A binder for this site on the DUF1905 domain-containing protein from Sphingomonadaceae faces a problem of mixed chemistry. The strands display large aromatic side chains alongside hydroxyl groups and positive charges, so covering the surface means displacing water from nonpolar and polar groups alike. All structures and binding effects described here are inferred by computation, not observed in experiments.

Target sequence: MIAFASLLWTWRSEATGSWYFVTVPEEQSGEIKAHAFGSPRGFRSVRVEATIRDVTWRTSVFPQKDGGYLLPVKADVRRRAGLAEGDELTVTLELL

Starting design, a 63-residue minibinder: SIPALERALRDAERLVRALFREAERMRRSGELTDDEPDDHLTGYVLALKDVTERVEREIRKMQ

In the starting model, the binder's second helix lies against the target's strands, and its first helix reaches the region around target Ala15 and Thr16. Each mutant is made from, and compared with, the best design so far, initially this one.

With glutamate in place of Gly43 and arginine in place of Lys49, both on the binder's second helix, predicted binding drops. Glu43 rests on target Phe62, which the glycine only grazed. Lys49 lay against target Trp9 and Trp11, whereas arginine keeps Trp11 and hydrogen-bonds to target Gln64. The new bond may not repay the lost aromatic contact, although either substitution could be responsible.

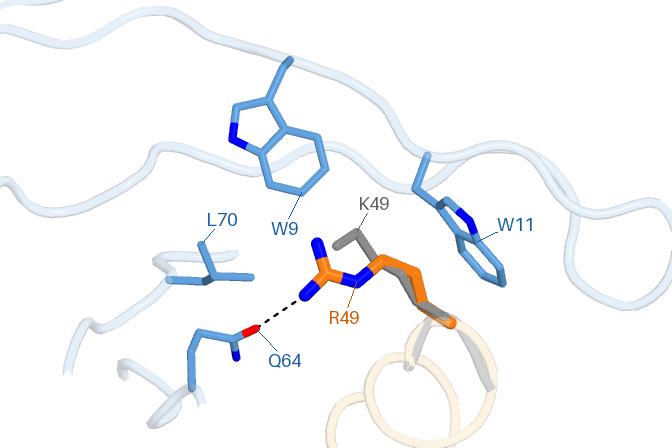
Arginine (orange) in place of binder Lys49 (gray), with target Trp9, Trp11, Gln64 and Leu70 in blue. Throughout, dashed lines are the polar contacts of just the one model drawn; some don't hold up in repeat predictions, and the text doesn't count them.

For arginine in place of His40 and aspartate in place of Ala47, the binding outlook is likely negative. His40 only brushed target Phe43, and neither new second-helix residue keeps a target contact. Nevertheless the binder shifts, and its Phe20 and Tyr44 lose their packing, which suggests an indirect effect on how the helices sit.

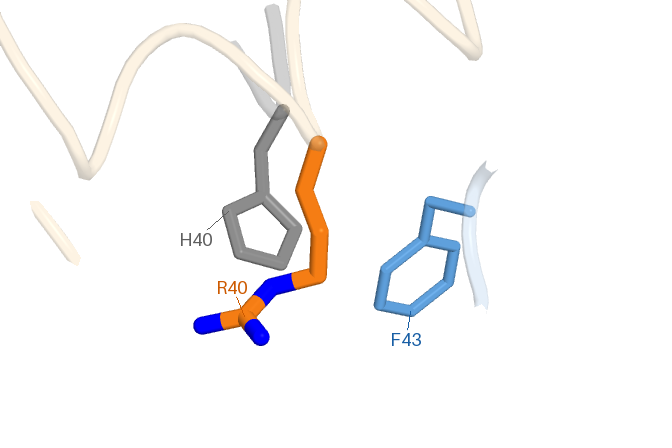
Arginine in place of binder His40, with target Phe43.

With lysine in place of Leu46, the binder is predicted to hold the target far less firmly. This second-helix leucine nestles among target Phe21, Phe62 and Leu70, and the mutant has no reliable placement. The probable cause is the cost of burying a charge in a hydrophobic patch.

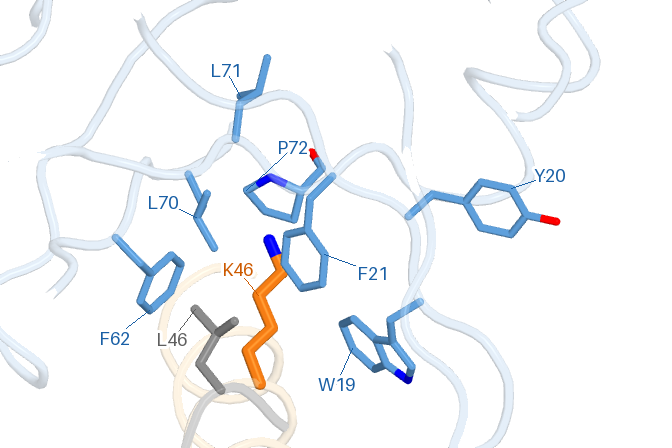
Lysine in place of binder Leu46, overlaid on the earlier pose, with target Phe21, Phe62 and Leu70.

Checked in silico, serine in place of Phe20 with glutamate in place of Asp35 looks like a downgrade. On the first helix, serine gives up the ring's contacts with target Thr16 and Trp19. On the second, the longer glutamate loses Asp35's salt bridge to target Arg47 and only skims target Lys74. Conserving a charge does not necessarily conserve its pairing.

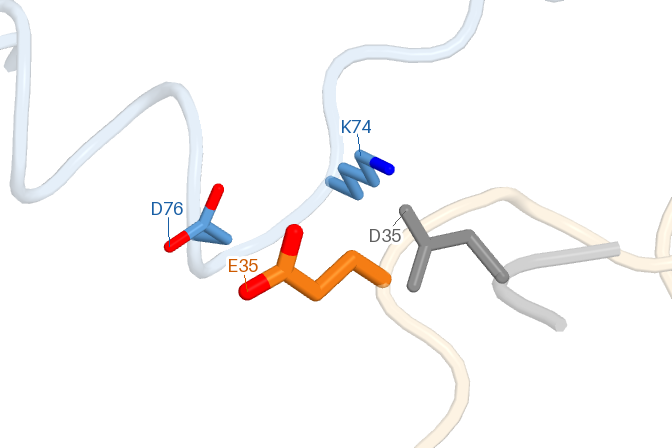
Glutamate in place of binder Asp35, with the old binder overlaid on the new pose, near target Lys74 and Asp76.

The modeled complex suggests that isoleucine in place of Leu41 loosens binding. Both isomers contact target Trp19 from the second helix, but binder Leu46 loses target Leu70. The altered shape may seat the helix differently, though the contacts offer no firm explanation.

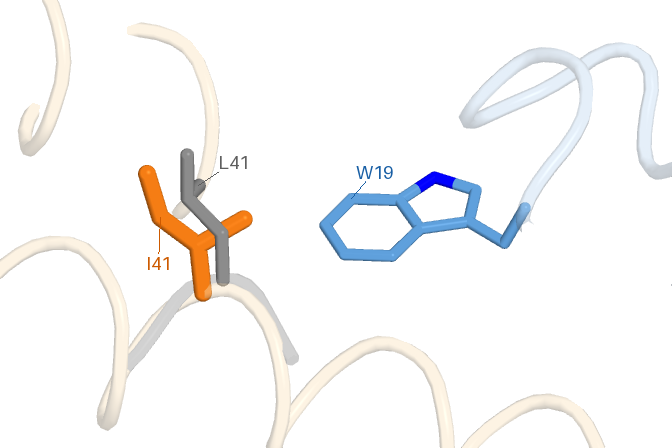
Isoleucine in place of binder Leu41, beside target Trp19.

Relative to the best design so far, serines in place of Asp39 and Thr42 are predicted to disfavor complex formation. Ser39 keeps the hydrogen bond to target Ser60 but loses the salt bridge to target Arg41 and the contact with target Phe62. A turn along the second helix, Ser42 still meets target Phe62 and Pro72. The missing charge is a plausible cause, but threonine's methyl group may matter too.

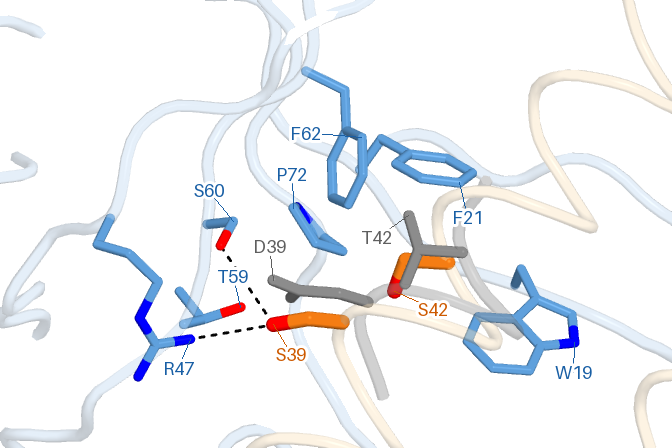
Serines in place of binder Asp39 and Thr42, with target Arg47, Ser60, Phe62 and Pro72.

When tyrosine is tried in place of Val45 and glutamine in place of Arg54, modeled binding drops sharply. No dependable complex emerges from these second-helix substitutions. Val45 fits among target Trp11, Thr16 and Trp19, where a phenol ring probably lacks room. Any benefit from removing Arg54's positive charge near target Lys65 is hidden.

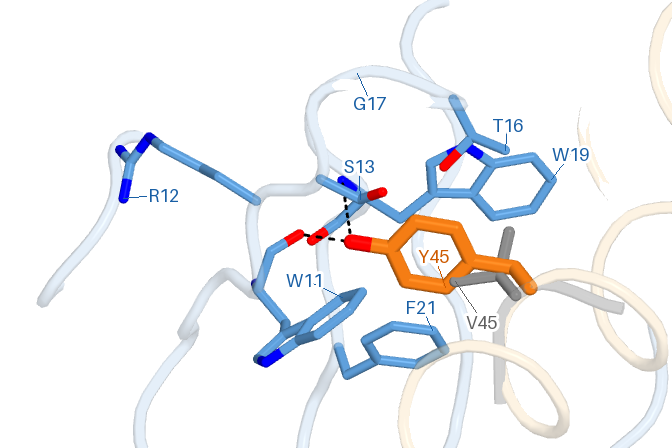
Tyrosine in place of binder Val45, with target Trp11, Thr16 and Trp19.

The predicted binding outlook for isoleucine in place of Lys49 is strongly negative, and the binder's position becomes uncertain. Lysine can stretch its methylene chain along target Trp9 and Trp11 while offering a cation to their rings. Short, branched isoleucine presumably does neither well, despite being more hydrophobic.

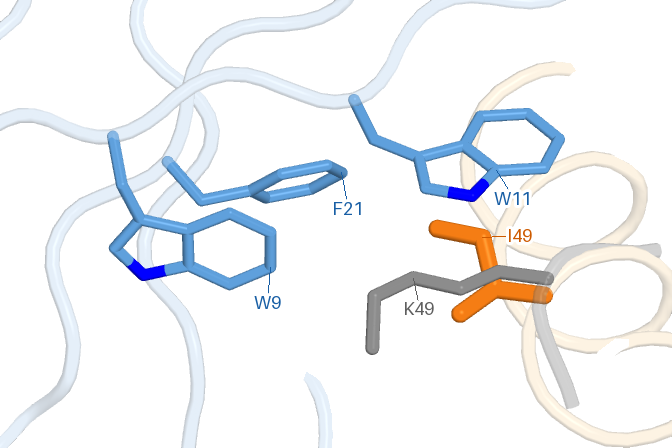
Isoleucine in place of binder Lys49, with target Trp9, Trp11 and Phe21.

With tyrosine in place of Gly43 and leucine in place of Lys49, the binder is expected to grip less firmly. The tyrosine gains packing against target Phe43, but the leucine retains only target Trp11. As with arginine at this position, target Trp9 is lost, consistent with lysine suiting the tryptophan pair particularly well.

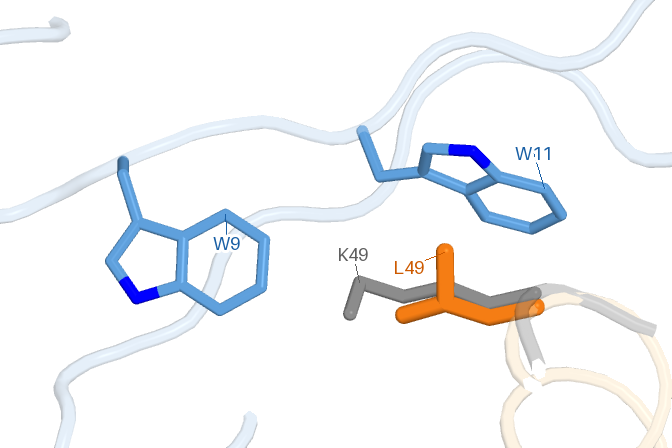
Leucine in place of binder Lys49, with target Trp9 and Trp11.

In silico, isoleucine in place of Phe20 with glutamate in place of Leu48 appears to be a step down. Ile20 touches target Ala15 instead of Thr16 and Trp19. On the second helix, Glu48 stays against target Trp11 and adds hydrogen bonds to target Ser13 and the backbone of target Glu14. These may not offset desolvating a carboxylate and the packing lost by binder Val45 and Thr52.

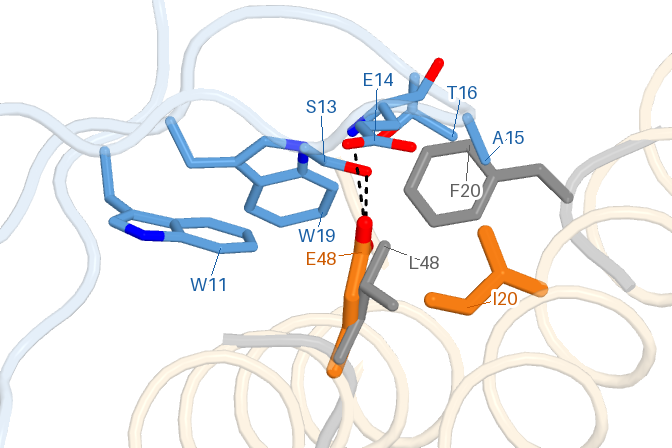
Glutamate in place of binder Leu48 and isoleucine in place of Phe20, with target Trp11, Ser13, Glu14 and Ala15.

Modeling suggests that arginine in place of Leu48 greatly loosens binding. The leucine leaned on target Trp11, and the mutant yields no trustworthy arrangement to inspect. A long, charged side chain seems a poor replacement for compact nonpolar cover here.

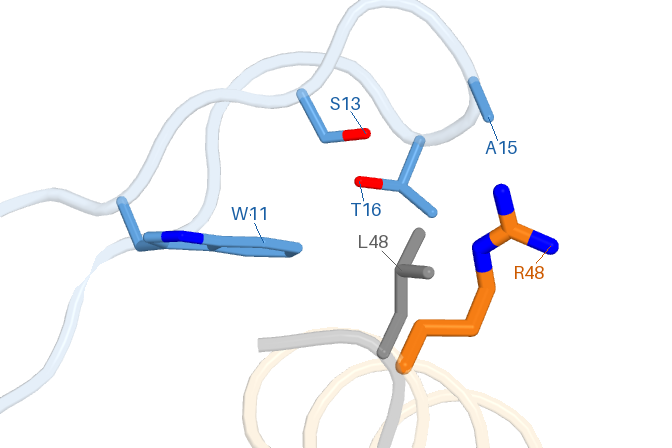
Arginine in place of binder Leu48, with target Trp11, Ser13, Ala15 and Thr16.

Valine in place of Asp39 together with glycine in place of Leu48 seems, by computation, to disfavor the complex heavily, leaving its geometry unresolved. Valine cannot reproduce the aspartate's polar bonds to target Arg41 and Ser60. Glycine offers no side chain to target Trp11 and may also destabilize the helix.

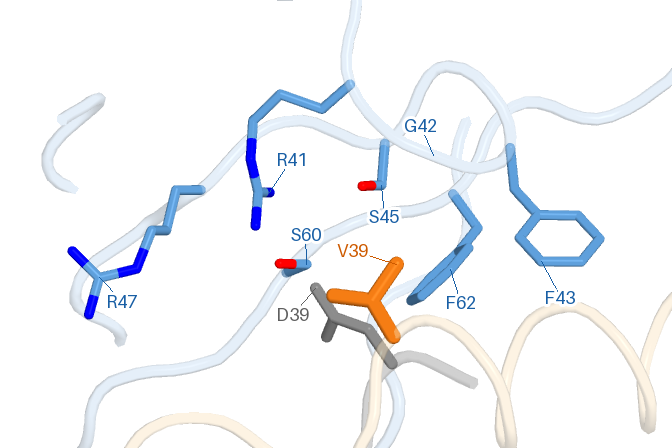
Valine in place of binder Asp39, with target Arg41, Arg47, Ser60 and Phe62.

On trying tyrosine in place of Leu41 and asparagine in place of Glu53, the model shows binding falling. Tyr41 still meets target Trp19, while position 53, further along the second helix, has no lasting contact in either form. Binder Leu46 again loses target Leu70, perhaps because the larger ring nudges the helix.

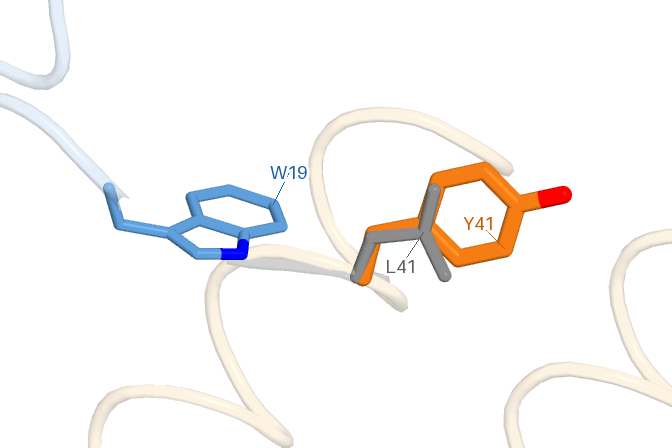
Tyrosine in place of binder Leu41, beside target Trp19.

For phenylalanine in place of Val45 and tyrosine in place of Asp50, the computed outlook is very poor, with no credible bound arrangement. Asp50, on the second helix, made only glancing contact with target Lys65. Crowding against target Trp11 and Trp19 would explain both aromatic mutants at position 45, though neither isolates that substitution.

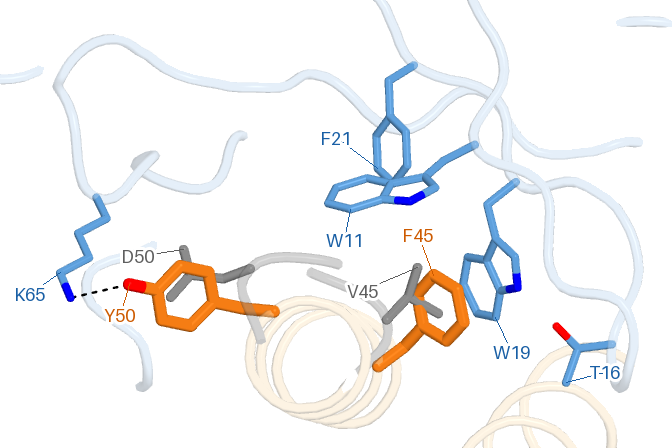
Phenylalanine in place of binder Val45 and tyrosine in place of Asp50, with target Trp11, Trp19 and Lys65.

With leucine in place of Phe20 and lysine in place of Met26, both on the first helix, the modeled binder holds the target more firmly. Leu20 keeps target Thr16 but not Trp19, and position 26 stays off the interface. Binder Leu41 also loses target Trp19, while binder Asp39 gains a salt bridge to target Arg47. That bridge appears in weaker mutants too, so it cannot alone explain the gain. Both substitutions are carried forward.

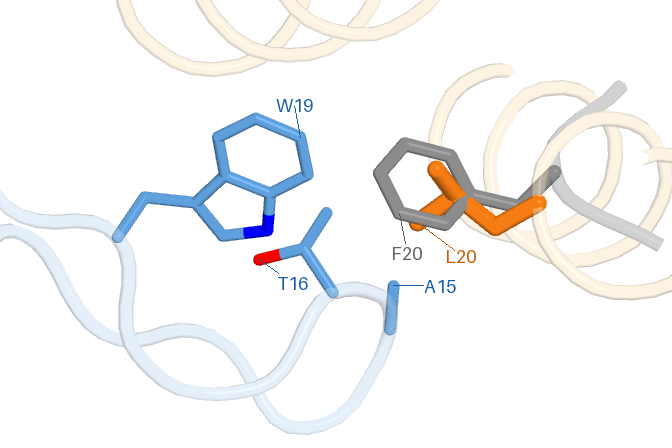
Leucine in place of binder Phe20, with target Ala15, Thr16 and Trp19.

Checked computationally against this new best design, alanine in place of Arg27 with arginine in place of Gly43 looks like a downgrade. Position 27, on the first helix, has no steady partner, while Arg43 settles against target Phe62. Binder Asp50 gains a salt bridge to target Lys65, but binder Asp39 trades its bridge to target Arg47 for a hydrogen bond to target Ser45. The added cation may disturb the nearby charge pairing.

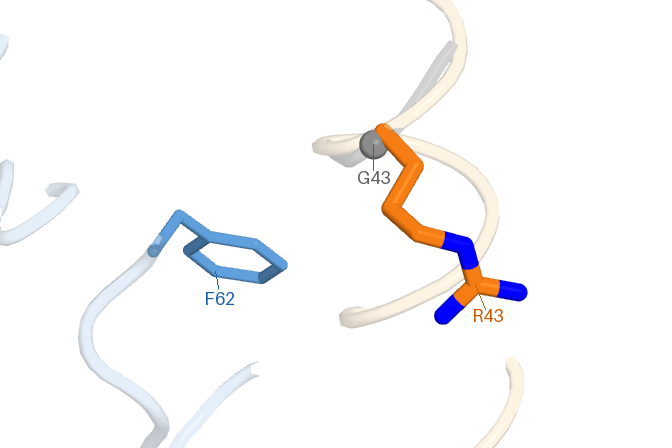
Arginine in place of binder Gly43, beside target Phe62.

The modeled complex suggests that histidine in place of Pro37 with phenylalanine in place of Val51 tightens binding. Neither second-helix position engages the target before or after. Elsewhere, binder Asp35 gains packing against target Arg47, binder Asp38 pairs with target Lys74, and binder Leu41 recovers target Trp19. The effect is probably indirect, through helix shape or internal packing. Both substitutions are kept.

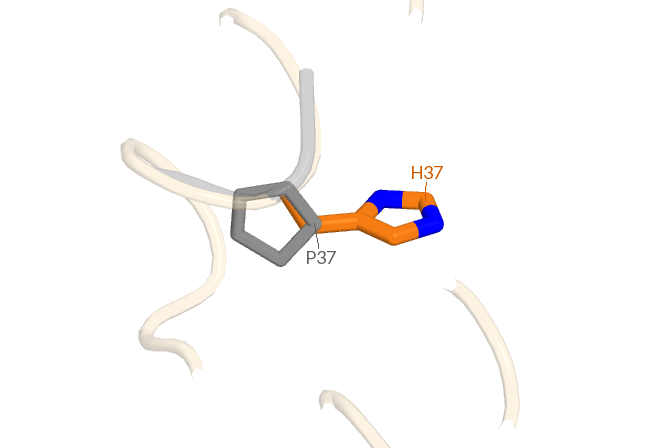
Histidine in place of binder Pro37, with no target residue near enough to show.

Relative to the best design so far, valine in place of Leu41 is predicted to favor complex formation, and it is retained. Valine still contacts target Trp19, while binder Val45 loses target Thr16 and binder Leu46 loses target Leu70. The Leu70 loss is therefore unlikely to account for the isoleucine and tyrosine results. A smaller side chain may simply fit better, although those mutants had a different background.

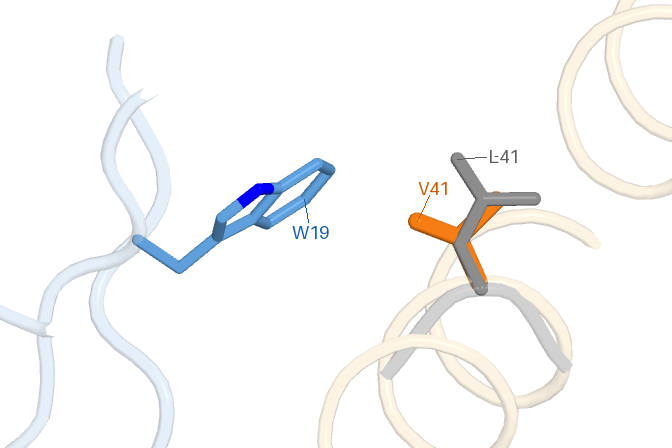
Valine in place of binder Leu41, beside target Trp19.

With glutamine tried in place of Arg7, predicted binding holds about steady. Neither residue at this first-helix position makes a lasting target contact, and the substitution is not adopted.

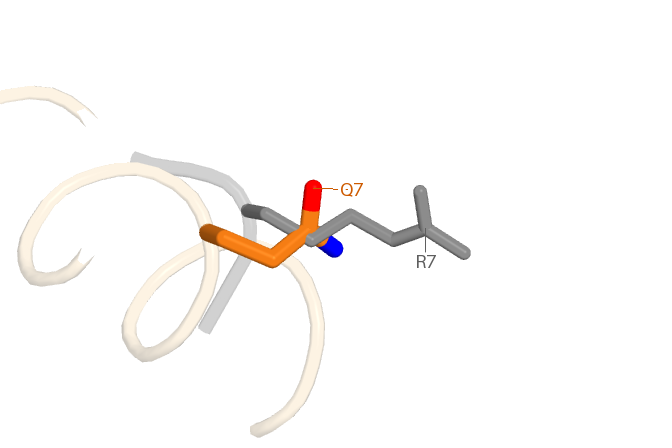
Glutamine in place of binder Arg7, with no target residue near enough to show.

The best design overall carries Leu20, Lys26, His37, Val41 and Phe51. It is predicted to bind far better than the starting design, and its interface is modeled with confidence.

Final sequence: SIPALERALRDAERLVRALLREAERKRRSGELTDDEHDDHVTGYVLALKDFTERVEREIRKMQ

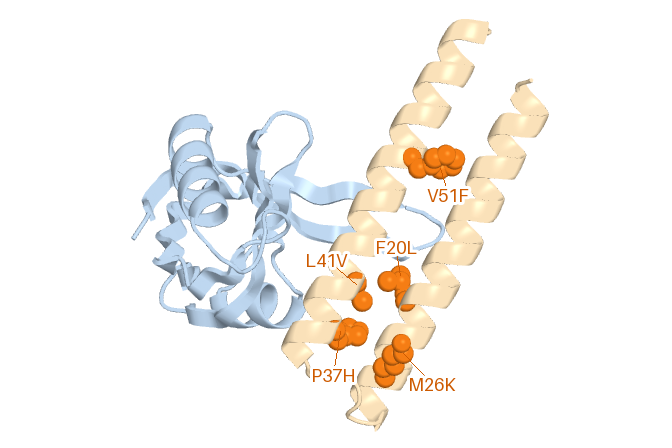
The final complex, with the target in pale blue, the binder in pale orange and side chains that differ from the start as orange spheres.

The predictions favor a helix that covers the target's aromatic residues with modestly sized side chains. Binder Val41 and Val45 meet target Trp19, binder Val45 and Leu48 cover target Trp11, binder Thr42 rests on target Phe62 and Pro72, and binder Leu46 lies against target Phe21 and Phe62. Lysine is preferred at binder position 49, spanning target Trp9 and Trp11, and binder Leu20 adds contact with target Thr16. Around this core, aspartates answer the positive charges: binder Asp35 and Asp39 pair with target Arg47, binder Asp38 with target Lys74, and binder Asp50 with target Lys65, while Asp39 also hydrogen-bonds to target Ser60. Binder positions outside the interface, such as 37 and 51, may help seat these contacts.

The predictions most clearly disfavor a positive charge at binder position 46 or 48 and isoleucine at 49. With less certainty, because the substitutions come in pairs, they also argue against aromatic rings at 45, large residues in place of Gly43, and removing the carboxylate at 39.